# A helical site on a ferritin-like protein

A histidine stands out among the alanines of the helical site examined here, offering a ring that can both meet nonpolar side chains and form hydrogen bonds. The target was a ferritin-like domain-containing protein from leotiomyceta, and the binder a 69-residue miniprotein. All structures and binding outcomes were computed, and none was tested by experiment.

Target sequence: MKTFALTSALLAAVVSAAPTSLEKRNTTDIDPTILNYALTLEHLEAAFYHRGLAKFTKADFANAGFKDSRFYTNLKQVAADEATHVSALTATLKAAGQTAVKACKYDFGLTDPASFVDLASVLEGVGVSAYLGAASSITDKDYLTTAGSILTVEARHNAWIRREKNQFPFAQAFDTPLSFNAVYTLASGFITSCPKDNPALPVKAYASLSAGMSTRYHKGDNITFSVKSDSDLPTSDLYIAWPAVTGTIFVAASVENGQVVSTVPKGSAAGPAGQAYALLVKGNTELADENTIAGPAIVNIFV

Starting binder: MDMEVLSLMFYIIVSNNGFDDGAVDKALDYLREEYGADDDDLDELLDFMREFYGLDDDATFDDVMDKLR

Backbone model:
Amino acid sequence: MKTFALTSALLAAVVSAAPTSLEKRNTTDIDPTILNYALTLEHLEAAFYHRGLAKFTKADFANAGFKDSRFYTNLKQVAADEATHVSALTATLKAAGQTAVKACKYDFGLTDPASFVDLASVLEGVGVSAYLGAASSITDKDYLTTAGSILTVEARHNAWIRREKNQFPFAQAFDTPLSFNAVYTLASGFITSCPKDNPALPVKAYASLSAGMSTRYHKGDNITFSVKSDSDLPTSDLYIAWPAVTGTIFVAASVENGQVVSTVPKGSAAGPAGQAYALLVKGNTELADENTIAGPAIVNIFV
Amino acid sequence: MDMEVLSLMFYIIVSNNGFDDGAVDKALDYLREEYGADDDDLDELLDFMREFYGLDDDATFDDVMDKLR
């Protein structure tokens, strides 16, 4: 009938289609949201180091076994880097005409220098995983380069901290990208409240899953997880998903006395090593928000 | 302006300058130059640090540095 109707249909498809799912697919610029997601984590890291440096002296770290003469100087530089990341992301958001999130309030449960250094290693690794997981969603290549420049610094921080803990600093050939919800679940455990006027982040925390971060695991070990969930756990079709760049590994899980029992994966080629992440899922075909019951749990795997 | 970040940087700078008589001035100059902190920001920072370190309502930046030493 009207060949001009095809031109109008193309314009109408753009205009009339304010559908929620299609907007997320192709028409919504997610970059400000990703920058604020990253900034939320950077605020947490800066606060973490500020409070650790306020609570523990140079002598406290040395007495706890961190005896390298440069340890405290290096720790202060790591903290300064995290402060710089906050400033850089804040400035980037403001230059884009966007509201930058303000810092939340936190409880890190700091009790001693060794547990502070343990948590520092965890947070640096989570920071790397957060930027890696977000990278494929970033549309502006300058923001992608900025994210890459930060994640490589946080990987370097993590390698140094692991060495100071007498752990292998190069535990794996690939760091693990994590989903927004997985990372937010880990971060939300330290957040007690946030400013009400912060821009909302489209993230949801999963139920908590834990296996003790200071426990040393080896491939093939039995592992038991505690789950904190408002809902009853399924009794069948349960797996622990171990995300990895080379492919998620699923290991069967069962519920025993209200806890989740499984094993650490044995495979070497795609198997988790170093700081690994375990999620409780229903089914064994994919790791997605829809089938995630709880997690991540942070599991340190020694080879 | 994130007051915890400014407080962290204040500590790092005074600590790197050995908590000496000029360290506070160096820290405040850094916050002004690198973070664009104005007098209102520094007043807010001092209030934050008073609460964070458990200091009196009339504590100065020098009193904060002495606490941190």
């Amino acid at each position: 009938m009207k060949t001009f109707a095809l031109t109008s249909a193309l314009l109408a498809a753009v205009v009339s289609a304010a559908p929620t799912s299609l907007e997320k697919r192709n028409t919504t610029d997610i970059d400000p949201t990703i920058l604020n997601y990253a900034l939320t984590l950077e605020h947490l890291e800066a606060a973490f180091y500020h409070r650790g440096l306020a609570k523990f002296t140079k002598a406290d770290f040395a007495n706890a076994g961190f005896k390298d003469s440069r340890f405290y100087t290096n720790l202060k530089q790591v903290a300064a880097d995290e402060a710089t990341h906050v400033s850089a992301l804040t400035a980037t958001l403001k230059a884009a005409g966007q509201t930058a999130v303000k810092a939340c309030k936190y409880d890190f449960g700091l009790t001693d220098p060794a547990s502070f250094v343990d948590l520092a290693s965890v947070l640096e690794g989570v920071g790397v995983s957060a930027y890696l997981g977000a990278a494929s969603s970033i549309t502006d290549k300058d923001y992608l380069t900025t994210a890459g420049s930060i994640l490589t610094v946080e990987a370097r921080h993590n390698a140094w901290i692991r060495r100071e803990k007498n752990q292998f600093p190069f535990a794996q050939a690939f760091d693990t990208p994590l989903s927004f919800n997985a990372v937010y679940t880990l971060a939300s455990g330290f957040i007690t409240s946030c400013p009400k006027d912060n821009p909302a982040l489209p993230v949801k925390a999963y139920a908590s899953l834990s296996a003790g971060m200071s426990t040393r695991y080896h491939k093939g070990d039995n592992i038991t997880f505690s789950v904190k969930s408002d809902s009853d756990l399924p009794t069948s079709d349960l797996y622990i998903a171990w995300p990895a760049v080379t492919g998620t590994i699923f290991v069967a899980a069962s519920v025993e006395n209200g806890q989740v029992v499984s094993t650490v994966p044995k495979g070497s080629a795609a198997g988790p090593a170093g700081q690994a992440y375990a999620l409780l899922v229903k089914g064994n075909t994919e790791l997605a928000d829809e089938n995630t019951i709880a997690g991540p749990a942070i599991v340190n795997i020694f080879v | 302006m994130d007051m915890e970040v400014l407080s962290l940087m204040f500590y790092i700078i005074v600590s790197n300058n050995g908590f000496d008589d000029g360290a506070v001035d160096k820290a405040l100059d850094y916050l002004r130059e690198e973070y664009g902190a104005d007098d209102d920001d520094l007043d807010e920072l001092l209030d934050f640090m008073r609460e964070f370190y458990g200091l009196d309502d009339d504590a100065t930046f020098d009193d904060v540095m002495d606490k941190l030493r």

The binder's first helix lay between that histidine, target His50, and a second target helix bearing Lys76, Ala79, Ala80 and Ala83. Each variant was compared with its parent, the best design at that point. Substituted positions always belong to the binder.

## The first helix and its flanking contacts

In Glu4Val/Phe52Trp, the original glutamate had touched target Ala47, hydrogen-bonded to His50 and formed a salt bridge with Arg51, while the phenylalanine had rested against His50, Arg51 and Ala54. For this pair, predicted binding was far lower, with no reliable placement of the binder. Valine cannot make the glutamate's polar contacts, although the larger tryptophan may also have contributed.

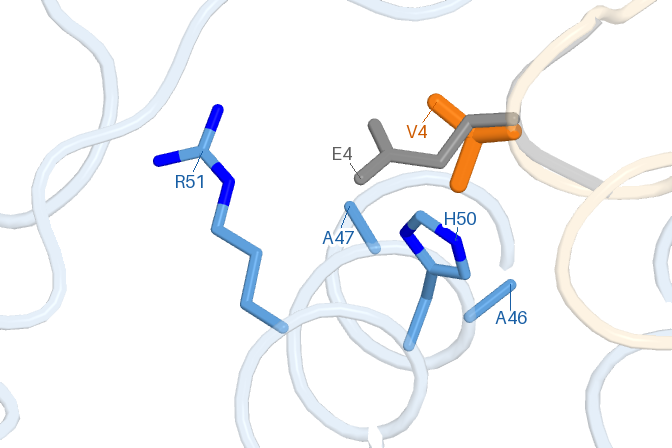
Binder Glu4Val near target Ala47, His50 and Arg51, with the old side chain gray, the new one orange and target residues blue. Each close-up shows one of several predicted models, with close polar atoms joined by dashes; the text counts only contacts that most of the models share.

Asp2Tyr/Ser15Gln replaced two hydrogen-bonding partners, of target His43 and Lys76 respectively. When it was introduced, modelled binding was greatly weakened and the docking became uncertain. The larger side chains may have been unable to reproduce those bonds.

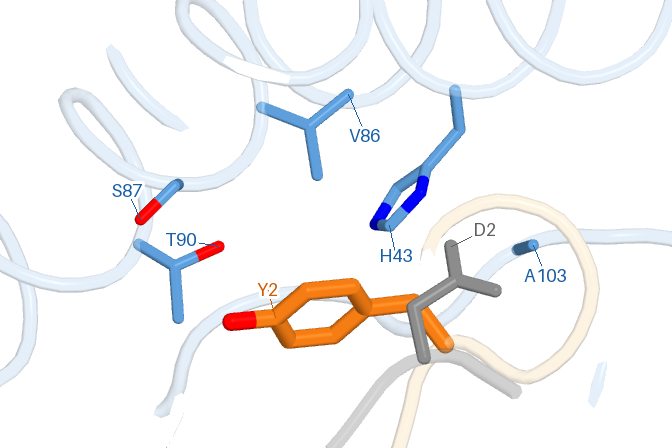
Binder Asp2Tyr near target His43, Val86 and Ser87.

Glu4Tyr/Tyr11Ile altered the same glutamate and a tyrosine that had touched target Leu53 and hydrogen-bonded to Tyr72. The variant's predicted affinity probably sank far below the parent's. No dependable complex emerged, and losing the negative charge beside target Arg51 was one possible cause.

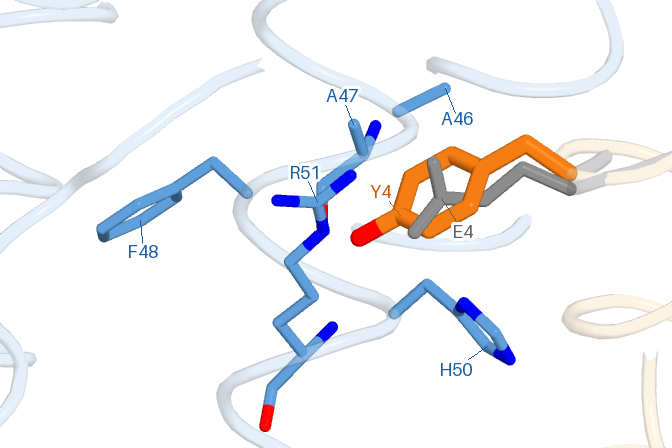
Binder Glu4Tyr, laid onto the parent's pose, near target Ala47, His50 and Arg51.

Asn16Asp/Tyr35Arg replaced a hydrogen-bonding partner of target Lys76 and a tyrosine that only grazed Ala83, Thr84 and Ser87. It appeared to impair predicted binding. Yet Asp16 formed a salt bridge with target Lys76, and Arg35 hydrogen-bonded to Ser87 and the Ala83 backbone, so the contacts did not explain the decline.

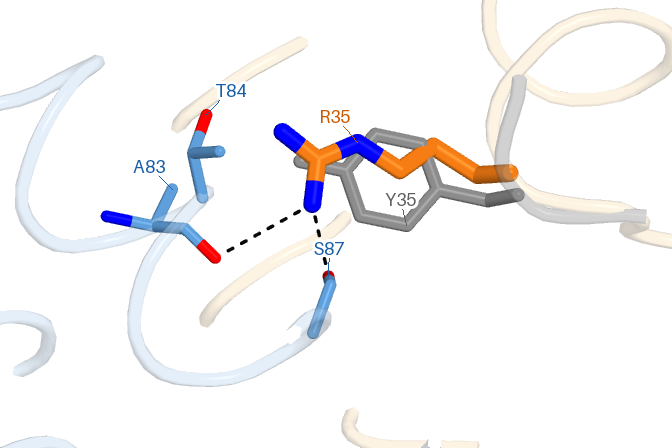
Binder Tyr35Arg near target Ala83, Thr84 and Ser87.

Glu4Asp/Val5Ile shortened the acid facing target His50 and Arg51 and enlarged a valine that had touched Ala83 and Val86. For this variant, computed binding was lower and the binder's position unresolved. Shorter reach or added bulk could have been responsible.

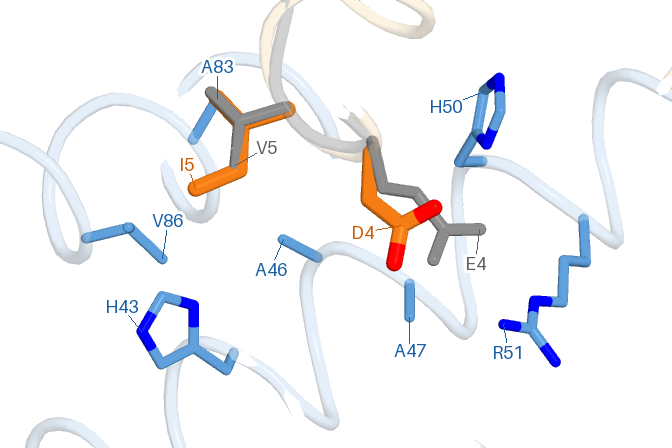
Binder Val5Ile and Glu4Asp, laid onto the parent's pose, near target His50, Arg51, Ala83 and Val86.

Glu4Asp/Tyr11Ile paired the shorter acid with replacement of the tyrosine beside target Leu53 and Tyr72. When it was introduced, predicted binding improved, and it became the parent. Asp4 still touched target Ala47 and hydrogen-bonded to His50, while Ile11 met Leu53 and Ala54, a nonpolar patch plausibly suited to it. Binder Leu8, Phe48 and Tyr53 gained contacts with target Tyr49, His50 and Ala54 respectively, although Ser7 lost its hydrogen bond to His50 and Phe52 left Ala54. This variant differed from Glu4Tyr/Tyr11Ile only at position 4, showing that the models strongly preferred aspartate to tyrosine there.

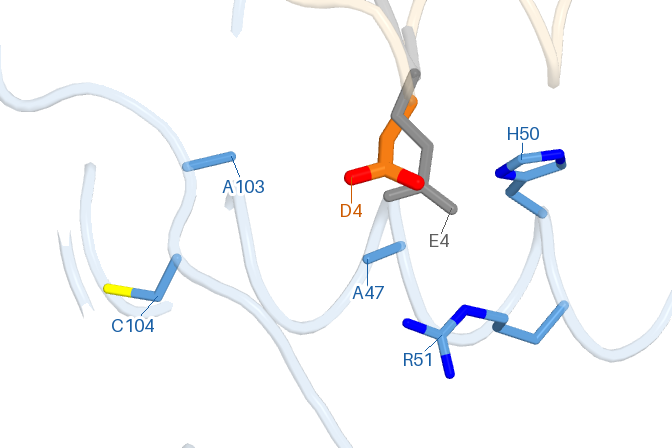
Binder Glu4Asp near target Ala47, His50 and Arg51.

## Around the histidine and the neighbouring alanines

Phe48Val/Tyr53Trp changed two rings of the binder's third helix. The phenylalanine had touched target His50, and the tyrosine had hydrogen-bonded to His50 and touched Ala54. Predicted affinity probably fell below the parent's. Val48 made no lasting contact and Trp53 kept only target Ala54, while binder Phe52 moved from His50 and Arg51 to Ala54. Loss of the aromatic cover over the histidine was the likely cost.

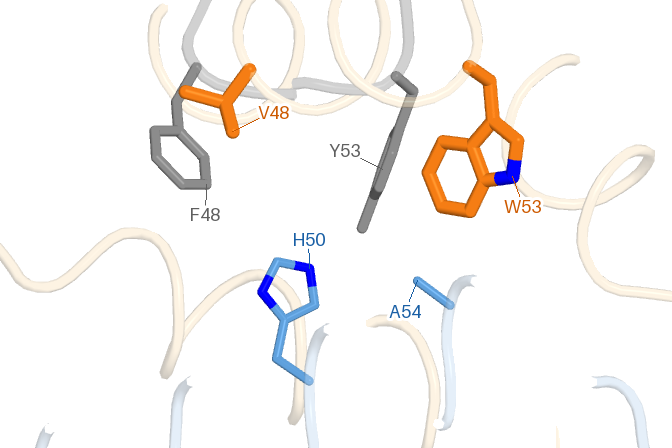
Binder Tyr53Trp and Phe48Val near target His50 and Ala54.

Ser7Ala/Met9Arg replaced a serine lying against target His50 and a methionine spanning Ala80 and Ala83. It appeared to improve modelled binding and was carried forward. Ala7 kept the histidine contact, while Arg9 touched target Ala83 and hydrogen-bonded to Thr84. Alanine favors helices, and arginine combines a nonpolar stem with a polar tip, so either could have helped.

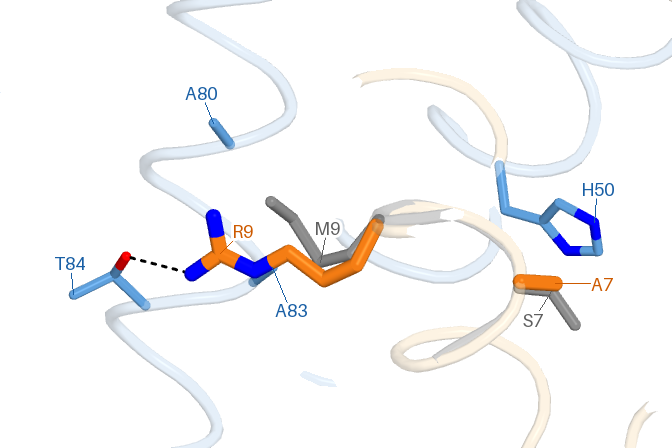
Binder Met9Arg and Ser7Ala near target His50, Ala80, Ala83 and Thr84.

## The centre of the interface and its polar edges

Asp4Gln/Ile12Met replaced the acid, which in this parent bonded to both target His50 and Arg51, and an isoleucine seated against Ala79 and Ala80. For this pair, predicted binding was much lower, without a credible docked structure. Glutamine lacks the charge for a salt bridge, and flexible methionine may have fitted the alanines less well.

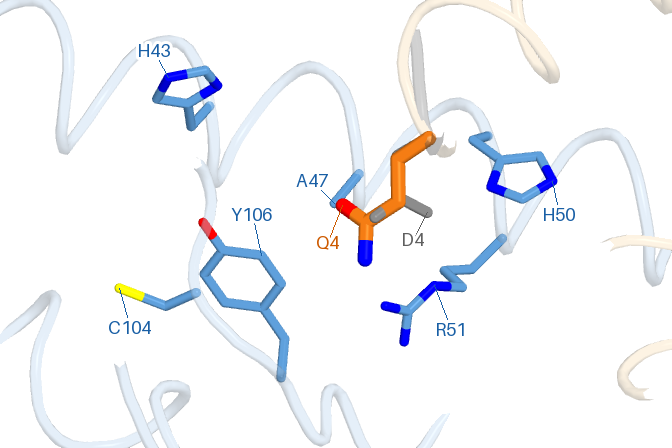
Binder Asp4Gln, laid onto the parent's pose, near target Ala47, His50 and Arg51.

In Leu8Asp/Phe52Ile, the leucine had contacted target Ala46, Tyr49, His50 and Ala79, and the phenylalanine Arg51. When these substitutions were introduced, computed binding weakened sharply and no trustworthy arrangement remained. Burying a charge in the leucine's largely nonpolar surroundings was probably costly, though its effect was not isolated.

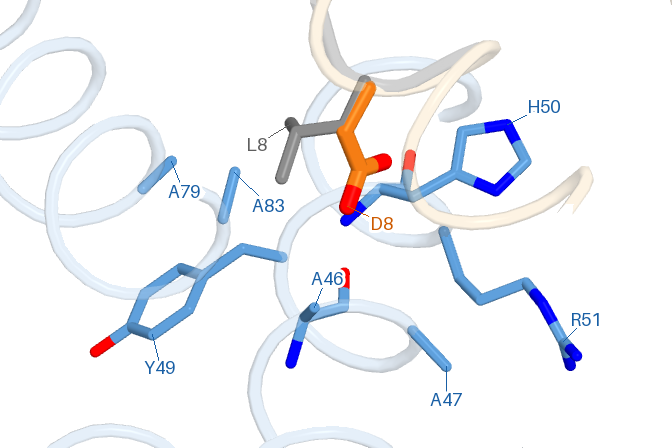
Binder Leu8Asp, laid onto the parent's pose, near target Ala46, Tyr49, His50 and Ala79.

Asp4His/Asn16Tyr/Phe48Leu changed the partners of target Arg51, Lys76 and His50 respectively. Predicted affinity probably dropped far below the parent's, and the binder could not be placed with confidence. Removal of the acid again offered an explanation, though only one of several.

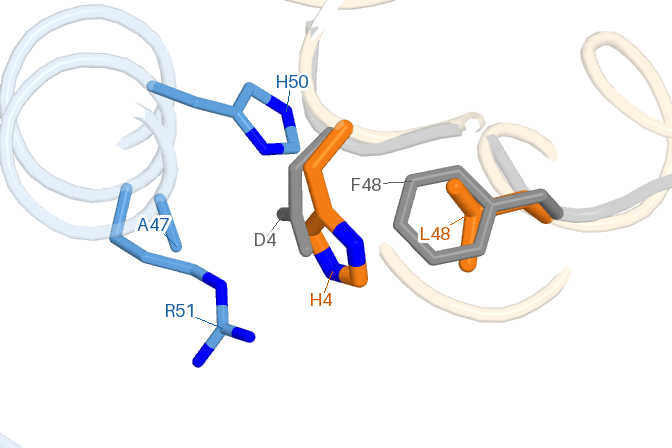
Binder Asp4His and Phe48Leu, laid onto the parent's pose, near target Ala47, His50 and Arg51.

Asn16Leu/Phe48Tyr altered the hydrogen bond to target Lys76 and a ring adjoining His50. It appeared to impair predicted binding severely, leaving the docking in doubt. Leucine's side chain cannot accept the lysine's hydrogen bond, and the added hydroxyl may have been poorly accommodated.

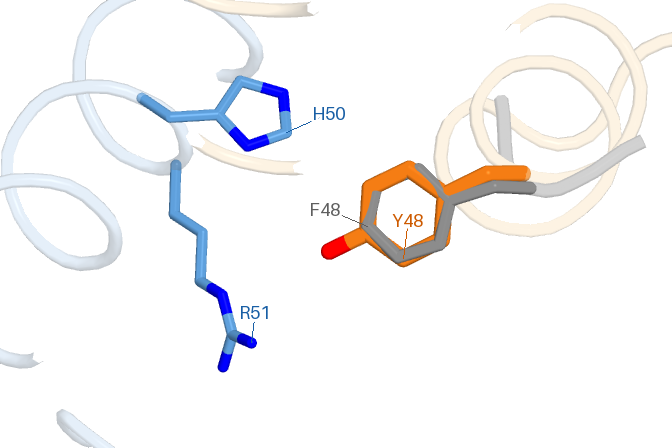
Binder Phe48Tyr near target His50 and Arg51.

Val5Leu/Leu8Phe/Tyr35Pro changed the valine beside target Val86, the central leucine beside Ala46, Tyr49, His50 and Ala79, and the tyrosine skimming Ala83 and Ser87. For this variant, modelled binding was far lower, with no convincing complex. Larger side chains may have crowded the interface, and proline may have disturbed the binder's second helix.

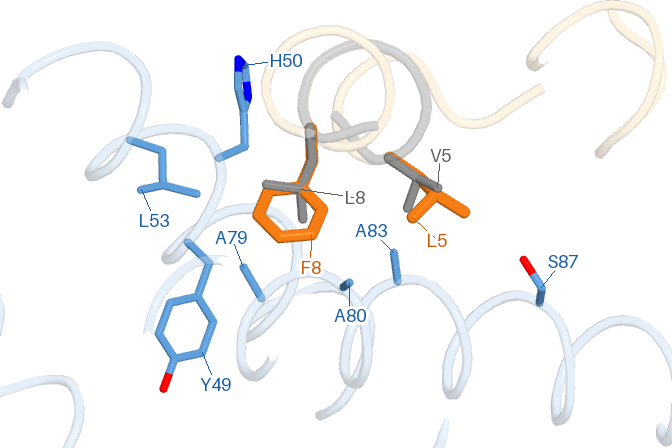
Binder Leu8Phe and Val5Leu, laid onto the parent's pose, near target Tyr49, His50, Ala79 and Ala83.

Asp4Glu/Glu33Lys/Met65Lys lengthened the acid engaging target Ala47, His50 and Arg51 and replaced two residues with no steady target contact. When it was introduced, predicted binding improved, and the variant was kept. Glu4 retained all three partners, and neither lysine made a lasting contact. Binder Tyr53 settled against target His50, while Leu8 lost Tyr49. These small shifts did not clearly explain the gain, which could have arisen from glutamate's reach or from indirect effects of the lysines.

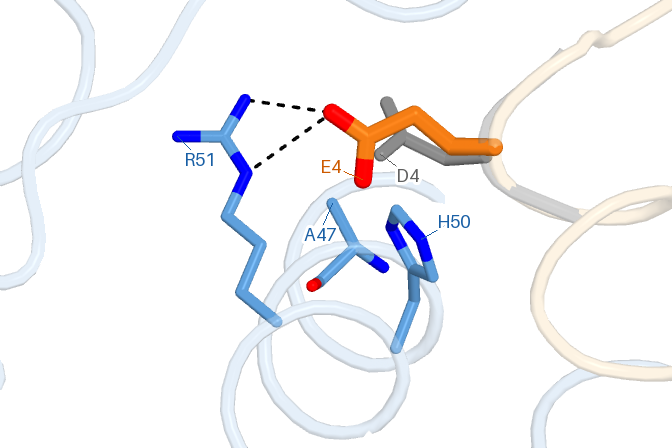
Binder Asp4Glu near target Ala47, His50 and Arg51.

## What the target asks of a binder

That last variant was the best overall, with a confidently modelled interface and far better predicted binding than the start. It carried Ser7Ala/Met9Arg/Tyr11Ile/Glu33Lys/Met65Lys, with the original Glu4 restored.

Final binder: MDMEVLALRFIIIVSNNGFDDGAVDKALDYLRKEYGADDDDLDELLDFMREFYGLDDDATFDDVKDKLR

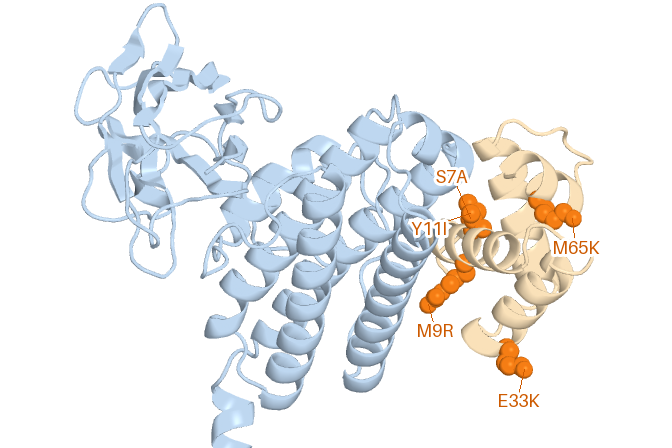
The final complex, with the target pale blue, the binder pale orange and side chains that differ from the start as orange spheres.

The predictions favored an acid at binder position 4, facing target His50 and Arg51, and every variant lacking one fared far worse. They also favored enclosing His50 with binder Ala7, Leu8, Phe48, Phe52 and Tyr53. Aliphatic side chains covered the nonpolar target surface, with Val5 at Val86, Leu8 at Ala46 and Ala79, Ile11 at Leu53 and Ala54, and Ile12 at Ala79 and Ala80. At the edges, the preferred design placed polar partners, with Asp2 at target His43, Arg9 at Thr84, and Ser15 and Asn16 at Lys76.

Because substitutions were always combined, individual preferences remained tentative. The models argued against neutralizing position 4, putting charge or extra bulk at position 8, enlarging position 5, stripping the rings from around target His50, or replacing the small polar partners of His43 and Lys76 with larger or nonpolar residues.